Engineer: The target is coproporphyrinogen III oxidase from Enterococcus moraviensis, or possibly one domain of it. The site mixes greasy side chains with charged groups and exposed backbone. How does a 78-residue minibinder cover the former while satisfying the latter?

Target sequence: MNQLFPLEKNNEMKGIYLALEHEFALFKSEKEIVFNKESRKSMIRIDDYFIIYTMDTLMWIPSYWENLEQKKMGINYYGTTLFNEEGTKKLLQLIVSWQQVFNNSPEKFDLSTEFIAEDGVFYKEKVEKKVLLSKLNNLENLCREALEQEMLLVHFGV

Starting binder: MSIKEEAYERFLFKAKKLGGDISEDRLREIFEVAVNYADDPDFIPRIYQRLLGFPPPMRRALFKLLLGARYRYRSSLR

Analyst: It approaches mainly with helices 1 and 4. All structures and binding outcomes here are predictions from a modelled interface, not measurements.

Engineer: What does K17R do in binder helix 1, where the lysine forms a salt bridge with target E21 near the like-charged R45?

Analyst: It ranks better and becomes the current lead. Arginine keeps the bridge and also rests against R45. Flat guanidinium groups can stack despite their shared charge, which may explain the gain.

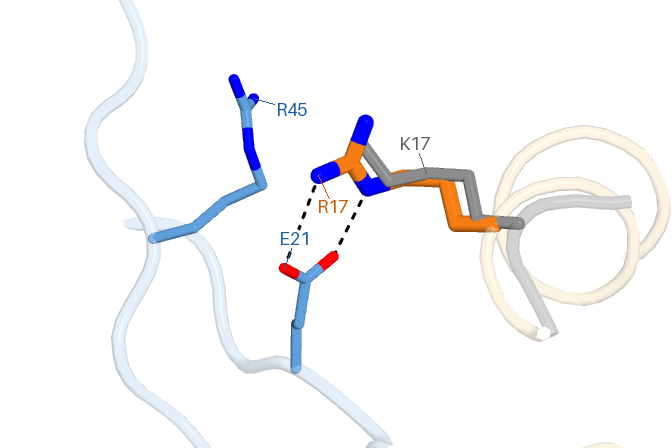
K17R beside target E21 and R45, with the old side chain overlaid in gray, the new one in orange and target residues in blue, as in the other close-ups. Here and below, any dashes link polar atoms that lie close in one sampled model; the description keeps to bonds found in a majority of the models.

Engineer: And A61L in helix 4? The alanine touches target L20.

Analyst: The prediction is essentially unchanged, so alanine stays. Leucine reaches target L18 as well as L20, but binder P57 loses its contact with that same L18, perhaps an even trade.

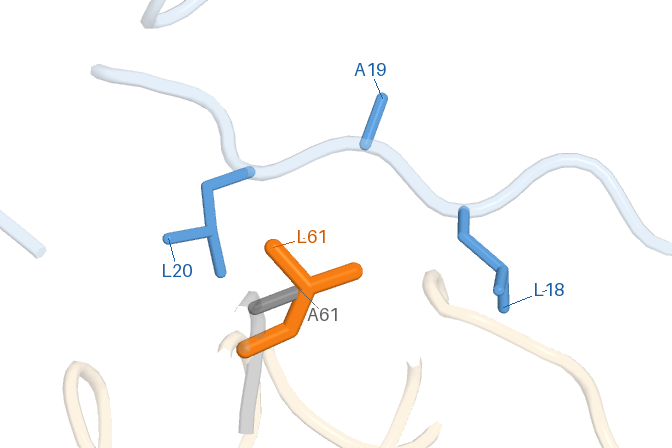
A61L with target L18, A19 and L20.

Engineer: Binder G68, also in helix 4, only grazes target Y78 and V158. What about G68K?

Analyst: It is a far poorer predicted binder and is dropped. No reliable pose emerges, so its contacts cannot be read. My inference is that a long, charged side chain cannot fit where the helix runs so close to the target.

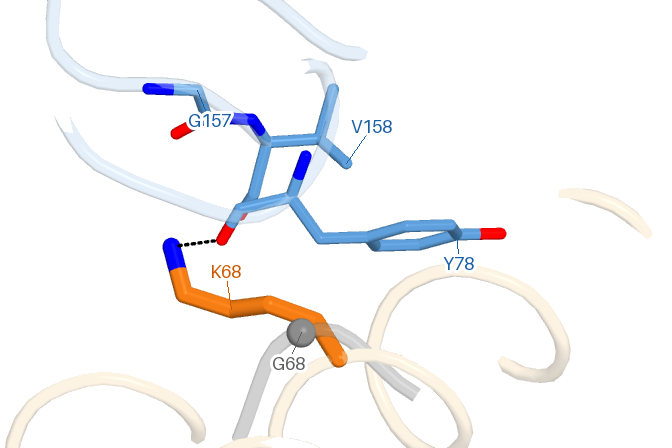
G68K with target Y78, G157 and V158.

Engineer: P56F changes a proline at the start of helix 4 that has no consistent target contact.

Analyst: It ranks about level and is not kept. The ring meets target I116 and Y123, and binder R60 gains a salt bridge to target E114. The contacts don't explain why these additions bring no benefit.

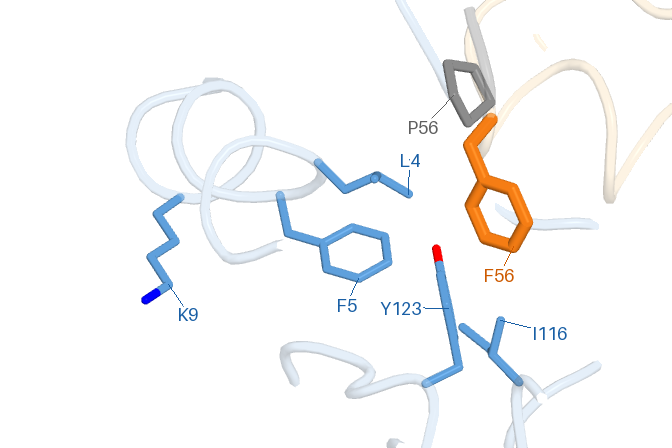
P56F with target residues including F5, I116 and Y123.

Engineer: Binder Y71, in helix 4, hydrogen-bonds to target E66 and N76 and lies against Y78 and G79. How does Y71S fare?

Analyst: The modelled interface holds steady, and the current lead keeps tyrosine. Serine retains only the Y78 contact, so the tyrosine's other interactions seem dispensable in this design.

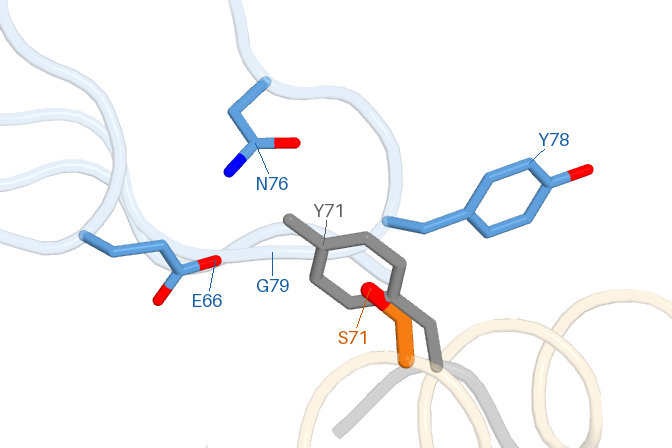
Y71S with target E66, N76, Y78 and G79.

Engineer: What about L67Y, a turn earlier, where leucine leans on target Y78?

Analyst: It comes out neither ahead nor behind, so leucine remains. Tyrosine also leans on Y78, while binder L18 loses touch with target L18. The aromatic ring apparently offers no net advantage.

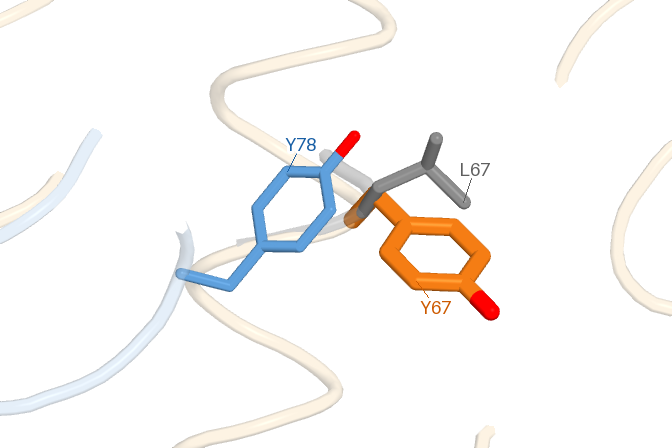
L67Y with target Y78.

Engineer: That binder L18, in helix 1, contacts target L18 and L20. What happens with L18T?

Analyst: The ranking hardly moves, and the mutation is left out. Threonine keeps only L20, and binder M58 and L65 lose hydrophobic contacts. Binder R26 and E29 meanwhile reach the target around P6 and E8, which may compensate.

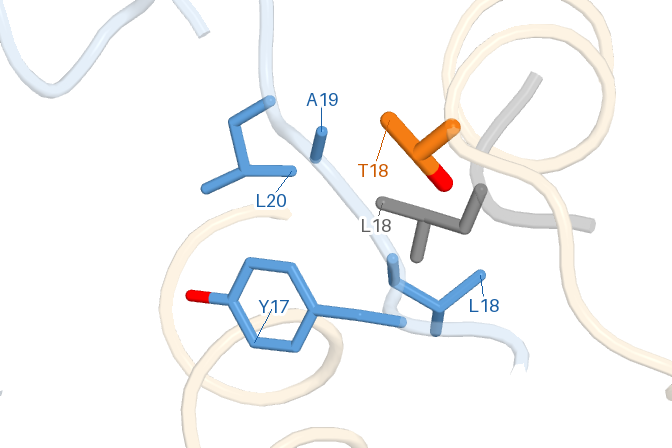
L18T with target Y17, L18, A19 and L20.

Engineer: Now G68S, at the glycine that skims target Y78 and V158.

Analyst: This is predicted to boost binding, and it joins K17R in the current lead. Serine nestles against both residues and hydrogen-bonds to the Y78 backbone. Binder K64, Y71 and R72 gain contacts nearby, though binder R10 loses target F156. The gap probably suits a small hydrogen-bonding group, with too little room for lysine.

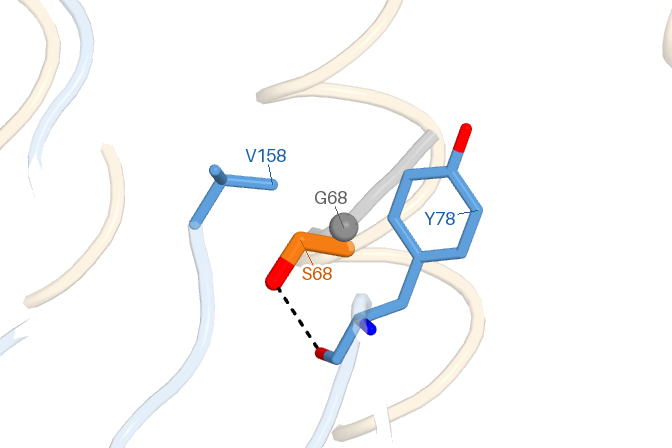
G68S with target Y78 and V158.

Engineer: And Y71F? The tyrosine now touches target E66, N76, Y78 and G79, still hydrogen-bonding to the first two.

Analyst: The modelled interface deteriorates, so tyrosine stays. Phenylalanine loses the hydrogen bonds and all contact with N76. Serine lost those bonds without penalty, so the cost may come from leaving a nonpolar ring against polar groups. However, the serine design predates G68S, which weakens the comparison.

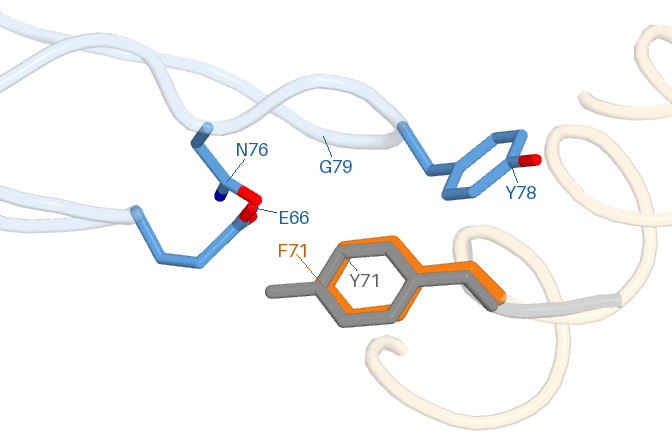
Y71F with target E66, N76, Y78 and G79.

Engineer: Binder L65 sits in helix 4 against target L20 and V158. What does L65F do?

Analyst: It comes out far behind in the prediction and is discarded. The ring touches the same residues, but the pose shifts. Binder L18, P55 and S68 lose contacts, while R60 gains a bridge to target E114. The bulkier side chain likely pushes the binder out of position.

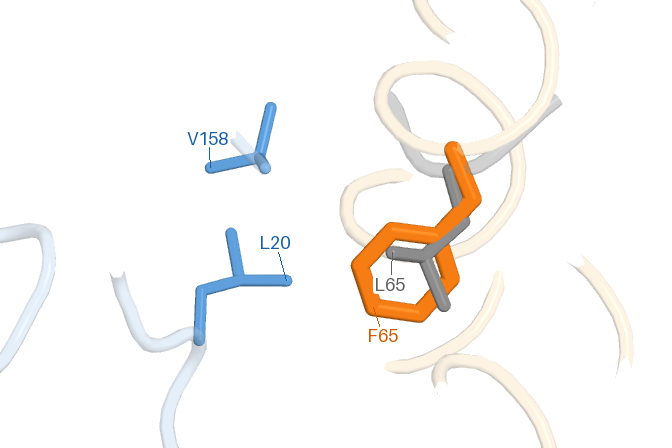
L65F with target L20 and V158.

Engineer: In helix 1, binder R10 touches target F35 and hydrogen-bonds to the G157 backbone. How about R10F?

Analyst: That design is a better predicted binder and becomes the current lead. Phenylalanine gives up the hydrogen bond but contacts both F35 and F156, so this aromatic patch seems to prefer a ring to a charge. Binder S68 also swaps its packing against target V158 for a hydrogen bond to that residue's backbone, while binder P55 and R72 lose contacts.

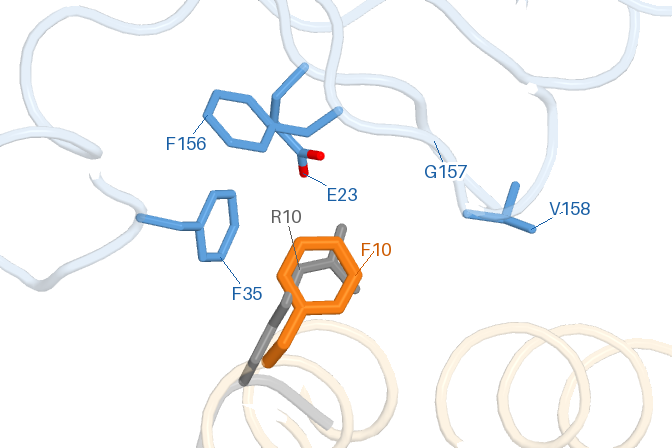
R10F with target residues including F35, F156 and G157.

Engineer: K14R is a turn along. The lysine hydrogen-bonds to the backbone of target E21 and G157, forms a salt bridge with E23, and lies against E23 and V158.

Analyst: Arginine is predicted to diminish binding, so lysine stays. It keeps the bridge and adds backbone hydrogen bonds to F156 and V158, but no longer packs against E23. The contacts don't clearly explain the decline, though lysine's compact tip may fit this cluster of oxygens with less strain.

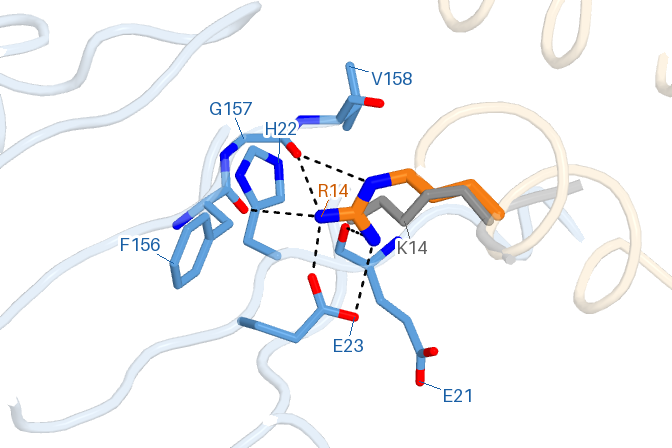
K14R with target residues including E21, E23, F156, G157 and V158.

Engineer: What about A61K, at the binder alanine resting on target L20?

Analyst: It ranks much the same and is not carried forward. Lysine keeps L20 and hydrogen-bonds to the backbone of target L18, but binder P57 loses that leucine and binder R59 loses its bridge to target E118. As with A61L, gains and losses may cancel.

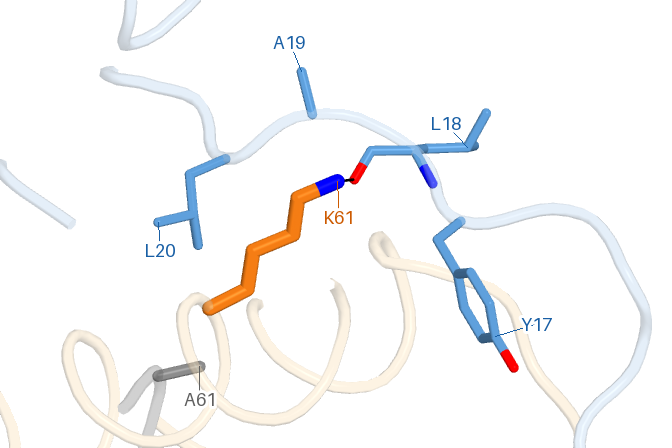
A61K with target Y17, L18, A19 and L20.

Engineer: G19S alters a binder loop glycine that just brushes target I16.

Analyst: Predicted binding is unaffected, and glycine remains. Serine finds no consistent partner, which suggests this position contributes little.

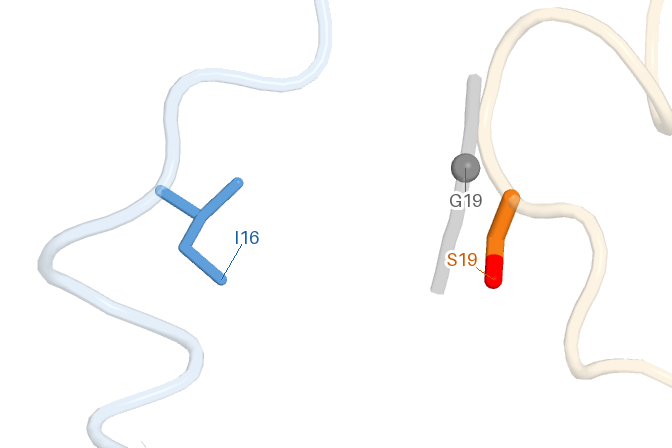
G19S with target I16.

Engineer: Binder R72, in helix 4, lies against target G79 and hydrogen-bonds to its backbone and to T80. What does R72Y give?

Analyst: It ranks worse, so arginine stays. Tyrosine loses those interactions and only grazes target F35. Contacts change elsewhere too: binder F13, R60 and K64 find new partners, but P57 and A61 lose theirs and K64 loses its bridge to target D48. Arginine's flexible reach and hydrogen-bond donors probably suit this spot better than a rigid ring.

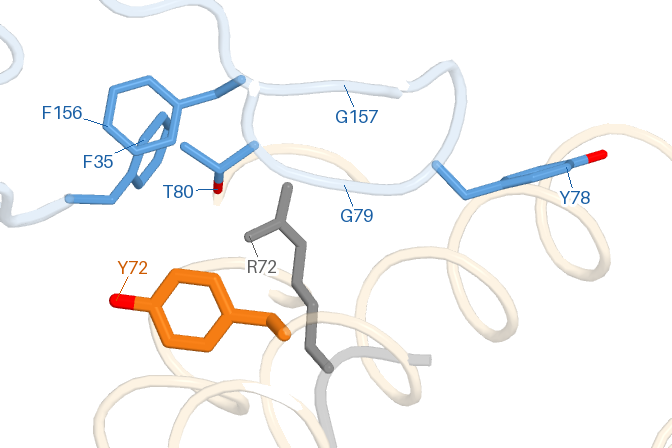
R72Y with target residues including F35, G79 and T80.

Engineer: And E6D in helix 1, where the glutamate has no stable target contact?

Analyst: The prediction stays level, and the mutation is not adopted. Aspartate has no stable partner either, so shortening it likely matters little, although binder P57 loses contact with target L18.

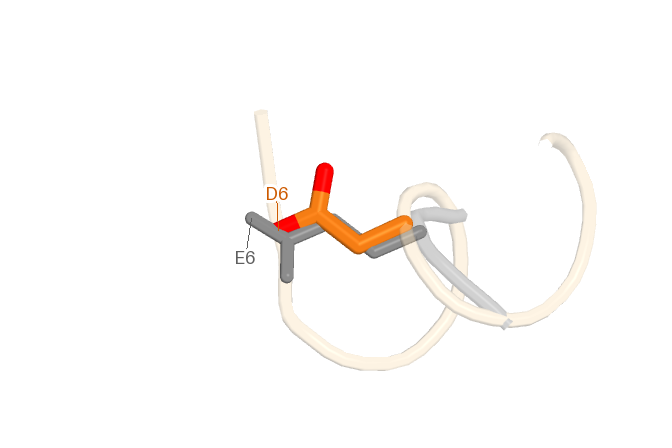
E6D, with no target residue close enough to be drawn.

Engineer: What does L65F do with R10F in place? The binder leucine still contacts target L20 and V158.

Analyst: It ranks far worse and is dropped again. The pose shifts, the ring keeps only L20, and the bridge from binder R60 to target E114 reappears. Binder F10 loses target F35 and F156, and binder F13 loses F35 too. Extra bulk on helix 4 seems to pull helix 1 off its aromatic patch.

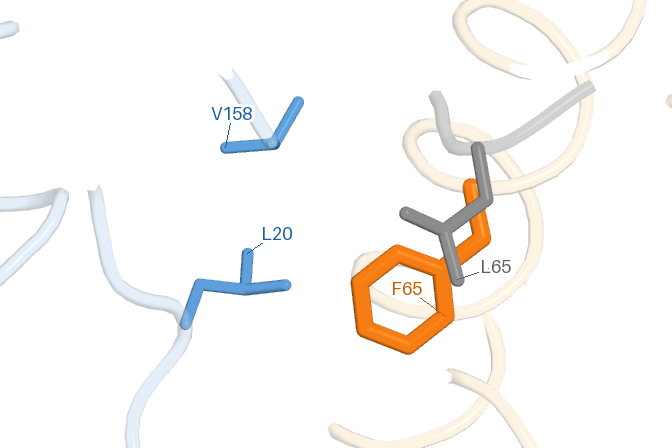
L65F with target L20 and V158.

Engineer: Which design is best overall?

Analyst: The one combining K17R, G68S and R10F, which ranks far better than the start and has a confidently predicted interface.

Final binder: MSIKEEAYEFFLFKAKRLGGDISEDRLREIFEVAVNYADDPDFIPRIYQRLLGFPPPMRRALFKLLLSARYRYRSSLR

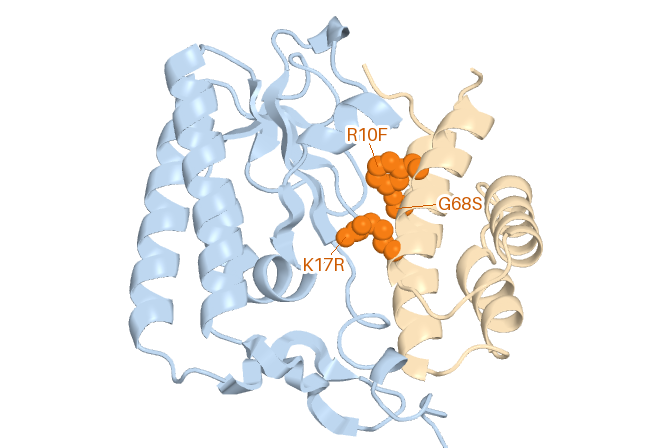
The final complex, with the target pale blue, the binder pale orange and the side chains that differ from the start as orange spheres.

Engineer: So what does this target want from a binder?

Analyst: On binder helix 1, the predictions favor phenylalanine at 10 against target F35 and F156, with binder F13 also covering F35. They favor lysine at 14, by target E23 and the neighboring backbone, but arginine at 17, by target E21 and R45. These two basic residues are therefore not interchangeable.

On helix 4, they favor leucine at 65 against target L20 and V158, and a small serine at 68 to bond with the backbone of target Y78 and V158. Tyrosine at 71 reaches target E66 and N76, although serine was tolerated in an earlier design, and arginine at 72 engages target G79 and T80. Binder K64 bridges target D48 and E114, but no mutation tests its importance.

Binder positions 6, 18, 19, 56, 61 and 67 accept the substitutions tried without predicted gain. The predictions argue most strongly against phenylalanine at 65 and lysine at 68, where space appears tight, and also against arginine at 14, phenylalanine at 71 and tyrosine at 72. Overall, they favor side chains whose size and polarity match the local surface, since added contacts alone do not reliably help.